Interviewer: The target is a bacterial cytoplasmic protein, possibly one domain of it: MDKYDLTAAHEAARFNRDVLEKNSKCGCFYCLKIFSPAEIEEWCPEQDEDEEVTAICPYCGIDAILPESADYPLTDEFLGAMQERWF

The starting nanobody is: QVQLVESGGGLVQAGGSLRLSCAASGYTDSIEIMGWYRQAPGKERELVAGIYIYYGFTYYADSVKGRFTISRDNAKNTVYLQMNSLKPEDTAVYYCAALAYDEKYNIYWGQGTQVTVSS

The two are predicted to dock like this:
Amino acid sequence: MDKYDLTAAHEAARFNRDVLEKNSKCGCFYCLKIFSPAEIEEWCPEQDEDEEVTAICPYCGIDAILPESADYPLTDEFLGAMQERWF
Amino acid sequence: QVQLVESGGGLVQAGGSLRLSCAASGYTDSIEIMGWYRQAPGKERELVAGIYIYYGFTYYADSVKGRFTISRDNAKNTVYLQMNSLKPEDTAVYYCAALAYDEKYNIYWGQGTQVTVSS
């Protein structure tokens, strides 16, 4: 976990619709579920934007969804570290 | 800290309506999202509806879309869940939740209020 930037990874939870629509898996760092982005039903706008660009977790309702990335692994261990850091 | 007090649960016939309320008190300025969750016997707690408290964006579980409406009061310290066209499968304990951010996220939960829908 020390080799990953948990602050930088947090930024991937915002404005992630375009990336998630191309991914085969994602993970929530609040409820720790790993699942298909196809299960995401709700997307929220950011700030004053009208576009719904940020995923809402379909299980816990928190906008804490991480897409696939070269910068971190989507594993139970990594999501647990993110939860510890941010919750 | 934040305290949440729920009210409005009860017994209702299928097709009926109930309105739940959740009042937040304490350090409420840091609350970003409030919402409702429910848990039926033998099931996991599931999202029902949420609202971003300051800009008013609302979202719902598919199972309640078109039947339930989440809203907030002018002071943004109380949220409501208007439940219309209730079905027996809506029977559950309903929990209010608040997500607050102060360097970290904190989730606060109410005590739960029983909703029972008879057929």

Designer: Every structure and binding outcome here comes from computation, not from experimental measurement.

Interviewer: Numbering each chain sequentially, what does the binder replacement F57E do in the first round?

Designer: It is predicted to be deleterious. In CDR2, F57 rests against the target's W43, C44, P45 and E52. Glutamate keeps only the packing with P45 and brings a negative charge near E52, so lost surface contact and repulsion probably both matter. The binder's Y52 and K104 also lose hydrogen bonds.

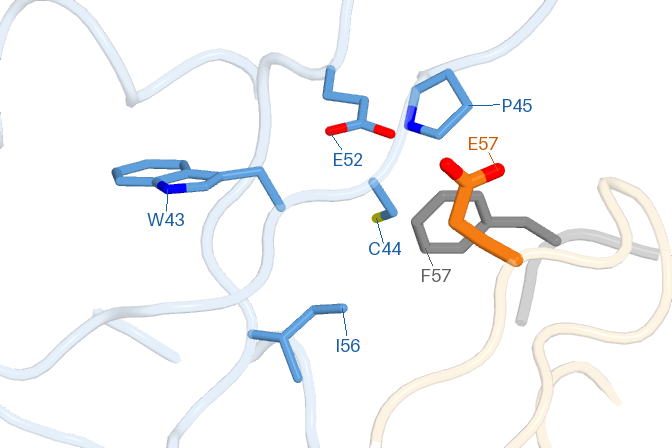
F57E is shown with the old side chain in gray, the new one in orange, and target W43, C44, P45, E52 and I56 in blue. Each close-up shows one of several predicted models, with close polar atoms joined by dashes; the discussion ignores those that don't recur across predictions.

Interviewer: What about Y52N in the same loop?

Designer: That is computed to be unfavorable. Y52 touches target C44 and hydrogen bonds to target D63. Asparagine makes no lasting contact, presumably because it is too short to span the gap.

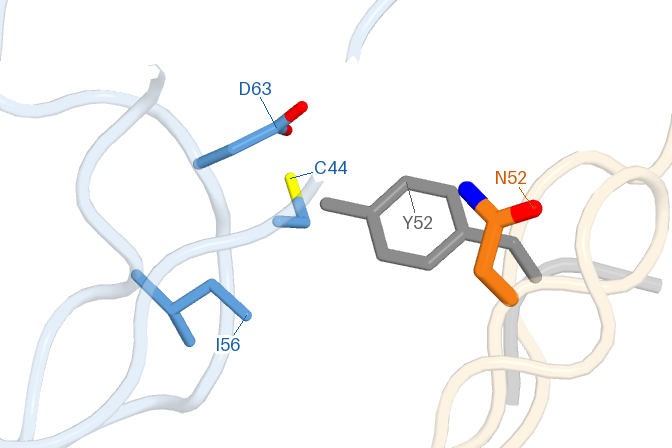
Y52N is shown with target C44, I56 and D63.

Interviewer: How do Y59N and K104M fare together?

Designer: The pair is predicted to be strongly deleterious. Y59 lies against target E42, I56 and G61 and hydrogen bonds to the G61 backbone. In CDR3, K104 bonds to the backbone of target E84 and leans on R85 and W86. The variant cannot be placed reliably on the target, and neither replacement can be blamed alone.

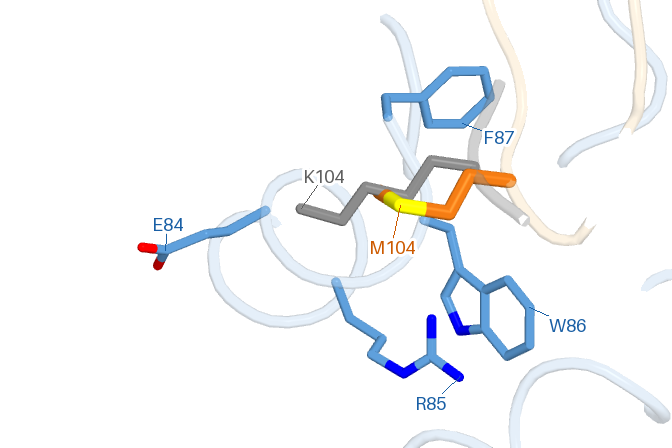
K104M is shown with target E84, R85, W86 and F87.

Interviewer: And Y55R with E103P?

Designer: This round is predicted to be neutral, so neither is kept. Y55 hydrogen bonds to the backbone of target P45, whereas arginine touches C44 and forms salt bridges with E46 and D63. E103 only grazes target R85 and W86, and proline has no stable contact. The new charge pairs look well matched, yet the combination brings no net gain.

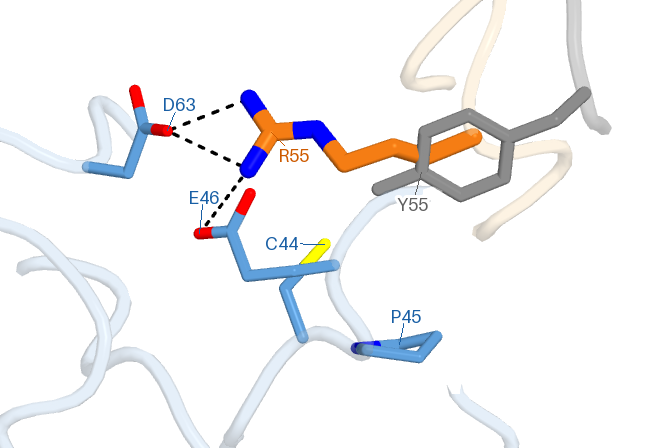
Y55R is shown with target C44, P45, E46 and D63.

Interviewer: What happens with Y105L in CDR3?

Designer: It is computed to be highly unfavorable. Y105 hydrogen bonds to target H10, nestles against W86 and F87, and pairs its backbone with that of W86. With leucine, no dependable binding arrangement emerges, suggesting that hydrophobicity alone cannot replace tyrosine's reach and polar tip.

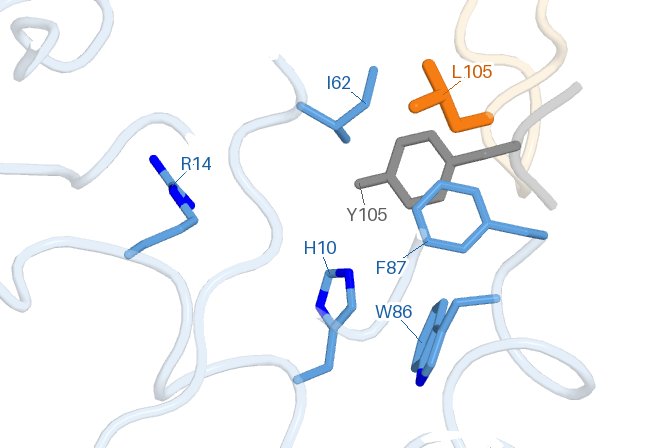
Y105L is shown with target H10, W86 and F87.

Interviewer: What does F57W do?

Designer: Tryptophan is predicted to be deleterious. It retains phenylalanine's contacts with target C44 and P45 but loses W43 and E52. The larger ring apparently fits this patch less well.

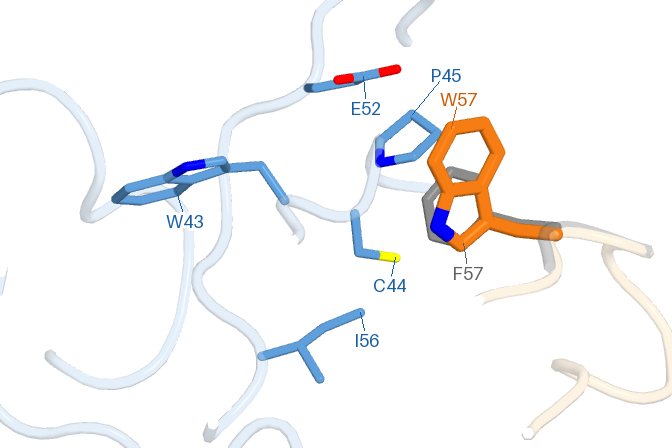
F57W is shown with target W43, C44, P45 and E52.

Interviewer: And I107L?

Designer: That replacement is predicted to be neutral, leaving the starting design as the running best. Both side chains sit against target Y30, which seems to accept either branching pattern.

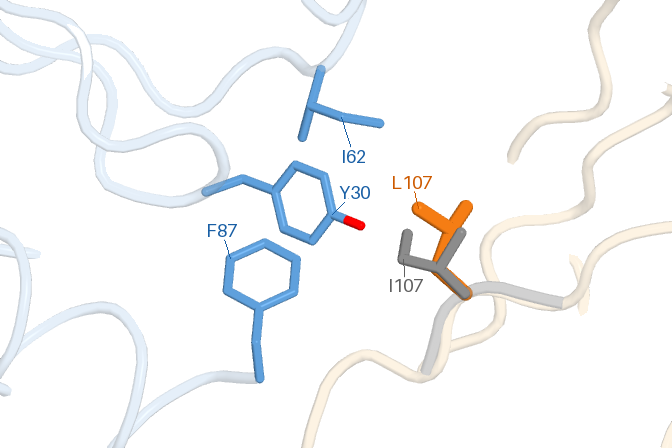
I107L is shown with target Y30, I62 and F87.

Interviewer: How does I33M in CDR1 fare?

Designer: It is predicted to be beneficial and joins the running best. Isoleucine only brushes target D63, and methionine only brushes G61 and I62, so direct contacts explain little. The effect may be indirect: binder Y52 gains contact with target I56 and a hydrogen bond to the D63 backbone, while binder Y55 now rests on target E46.

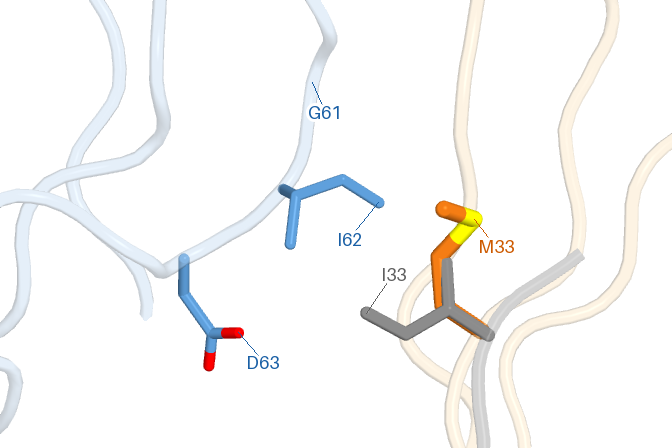
I33M is shown with target G61, I62 and D63.

Interviewer: What comes of Y55F with Y105N?

Designer: Together they are computed to be highly unfavorable. In the running best, Y55 lies along target P45, E46 and Q47 and hydrogen bonds to the backbones of E46 and Q47, while Y105 engages target H10, W86 and F87. The replacements remove a hydroxyl at 55 and a ring at 105, but the modelled complex is too uncertain to show which contacts survive.

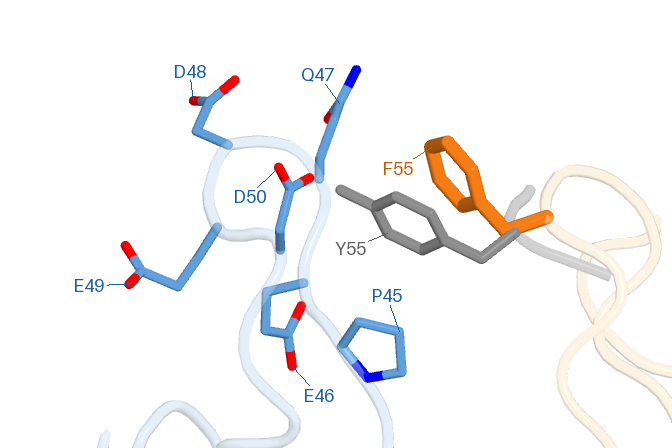
Y55F, laid onto the earlier design's pose, is shown with target P45, E46, Q47 and D48.

Interviewer: And Y101L with Y105T?

Designer: That combination is predicted to be strongly deleterious. Y101 only skims target W86, and leucine has no steady partner. Threonine at 105 keeps the backbone bond to W86 and contact with F87, but loses H10 and the packing against W86. Binder Y37 also loses its packing with target C60. Position 105 is the likelier cause, though this round does not isolate it.

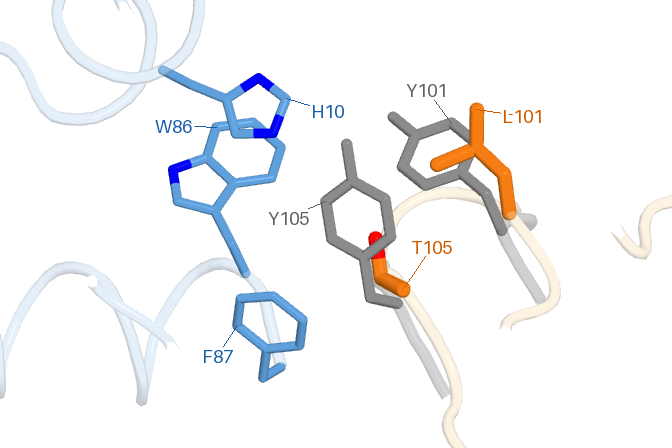
Y105T and Y101L are shown with target H10, W86 and F87.

Interviewer: What about Y105R?

Designer: Arginine is predicted to be neutral and is not carried forward. It gives up target H10 and the packing against W86, but keeps the W86 backbone bond and the F87 contact. It also reaches target D63, forming a salt bridge and a hydrogen bond to its backbone, which plausibly offsets the losses.

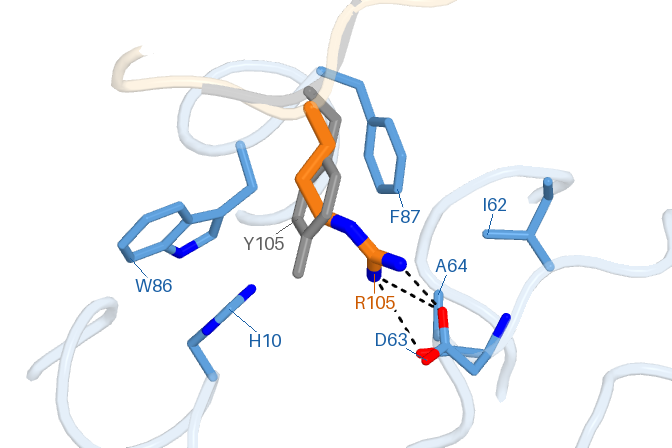
Y105R is shown with target H10, D63, W86 and F87.

Interviewer: How do Y52W and I107T do?

Designer: They are computed to be highly unfavorable. Y52 fits against target C44, I56 and D63, hydrogen bonding to D63, while I107 touches target Y30 and F87. Extra bulk at 52 or a smaller, more polar residue at 107 could be responsible, but there is no trustworthy placement to judge from.

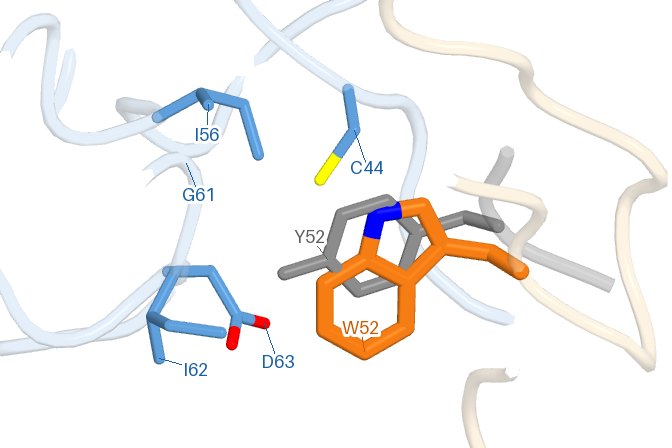
Y52W is shown with target C44, I56 and D63.

Interviewer: And Y52R with I107M?

Designer: This pair is predicted to be beneficial, and both join I33M in the running best. Arginine trades tyrosine's packing and hydrogen bonds for a salt bridge with target D63, despite approaching the target's positive R14. Methionine keeps target Y30 and touches I62 in place of F87. Charge pairing and a flexible hydrophobic chain may each help, but their shares cannot be separated.

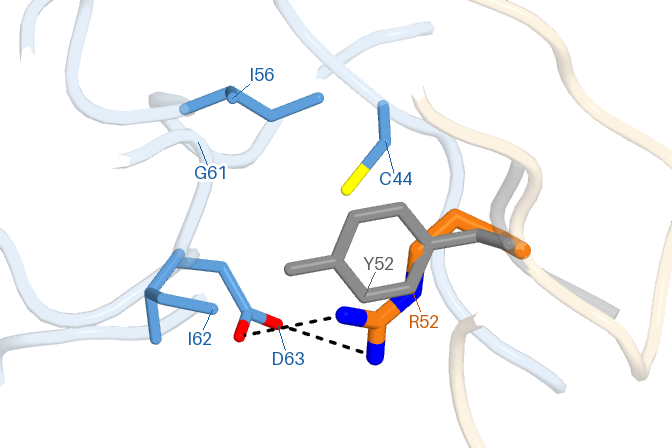
Y52R is shown with target C44, I56 and D63.

Interviewer: What does Y105P do?

Designer: Proline is predicted to be strongly deleterious. Of tyrosine's contacts with target H10, W86 and F87, only F87 remains. Proline lacks an amide hydrogen and constrains the loop, which may explain the lost backbone bond to W86. The binder's neighboring K104 also lets go of target E84 and R85.

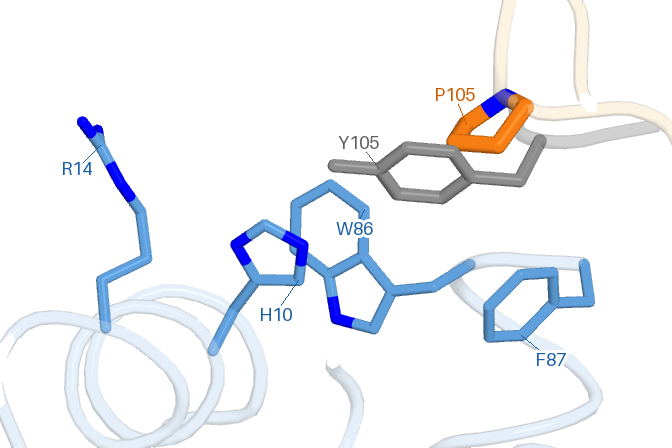
Y105P is shown with target H10, W86 and F87.

Interviewer: What about Y59F with Y105I?

Designer: The result is computed to be highly unfavorable. Phenylalanine preserves the packing with target E42, I56 and G61 but, lacking a hydroxyl, loses the hydrogen bond to G61. Isoleucine keeps the backbone bond to target W86 and contact with F87, while losing H10 and the W86 packing. Either replacement, or both, could account for the drop.

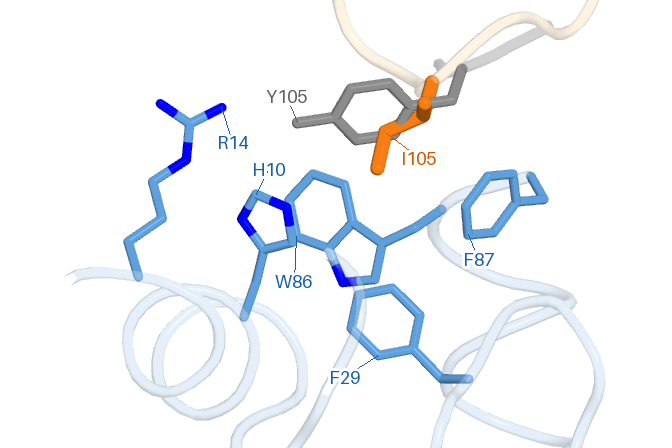
Y105I is shown with target H10, F29, W86 and F87.

Interviewer: How does Y101T with Y105W turn out?

Designer: It is predicted to be deleterious. Threonine loses Y101's faint touch on target W86. Tryptophan keeps the W86 backbone bond and spreads across target H10, F29, I62, D63, A64 and F87, but lacks tyrosine's hydrogen bond to H10. Broad packing may not replace a polar partner, although Y101T could also contribute.

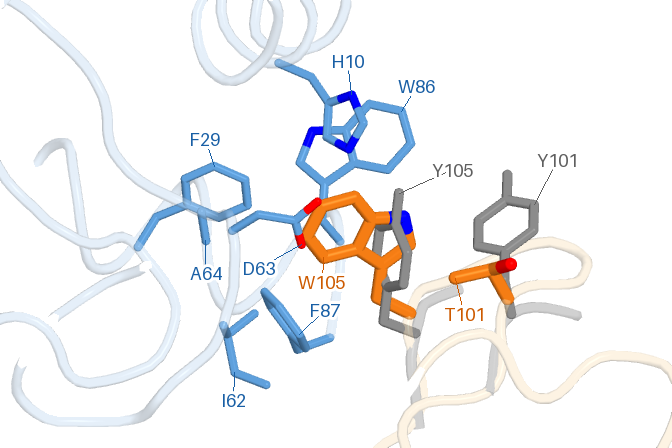
Y105W and Y101T are shown with target H10, F29, I62, D63, W86 and F87.

Interviewer: And Y105R with N106K?

Designer: The pair is computed to be favorable, and both are kept. R105 again exchanges target H10 and the W86 packing for a salt bridge with D63, retaining the W86 backbone bond and F87. Neither asparagine nor lysine at 106 holds a target contact. Elsewhere, binder D62 gains contact with target E41, and binder K104 with target F87. Added positive charge may suit this acidic target, but Y105R alone is predicted to be neutral only in an earlier background, so the credit remains unassigned.

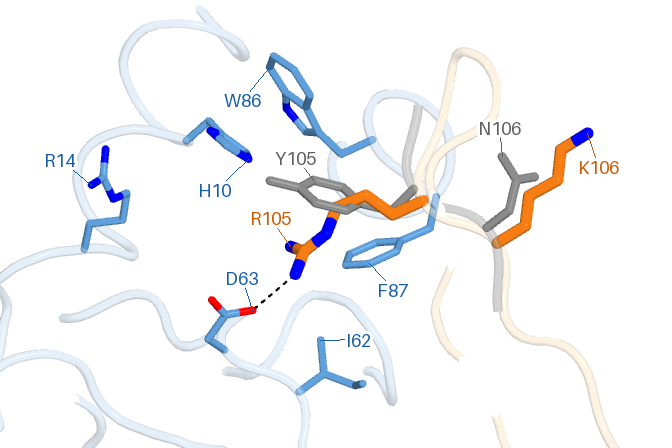
Y105R and N106K are shown with target H10, R14, D63, W86 and F87.

Interviewer: Which design is best overall?

Designer: The one carrying I33M, Y52R, Y105R, N106K and I107M. Relative to the start, this set is predicted to be strongly beneficial, and the interface is modelled with confidence.

Its sequence is: QVQLVESGGGLVQAGGSLRLSCAASGYTDSIEMMGWYRQAPGKERELVAGIRIYYGFTYYADSVKGRFTISRDNAKNTVYLQMNSLKPEDTAVYYCAALAYDEKRKMYWGQGTQVTVSS

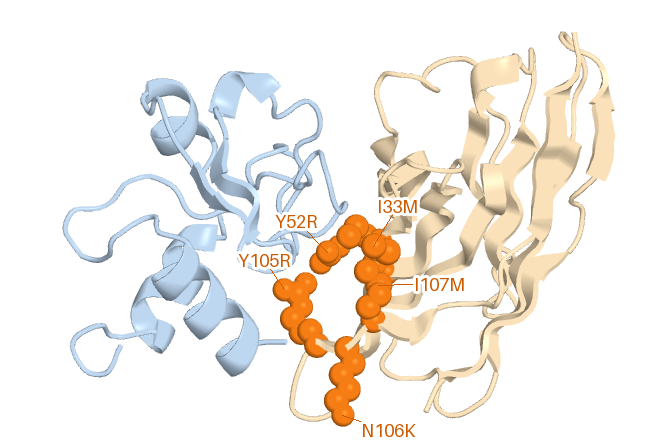
The whole final complex is shown with the target in pale blue, the binder in pale orange, and side chains that differ from the start as orange spheres.

Interviewer: What does this target want from a binder?

Designer: The predictions favor positive charge directed at target D63, here from binder R52 and R105, surrounded by well-fitted packing. In CDR2, they favor phenylalanine at 57 against target W43, C44 and P45, while tyrosines at 55 and 59 hydrogen bond to the target backbone.

In CDR3, position 105 appears to need both its backbone bond to target W86 and a long side chain with a polar partner, as tyrosine or arginine provides. Binder K104 holds the target's E84 to F87 stretch, and hydrophobic residues at 99 and 107 cover target I62 and Y30. Methionine is favored at binder position 33, perhaps indirectly. The framework contributes too: Y37 and L47 meet target C60 and G61, and E44 and K65 pair with target K33 and E42.

The predictions disfavor glutamate or tryptophan at 57, asparagine at 52, and especially leucine or proline at 105. Other short side chains at 105, and removal of the hydroxyl at 59, also look risky, though that evidence comes only from paired replacements.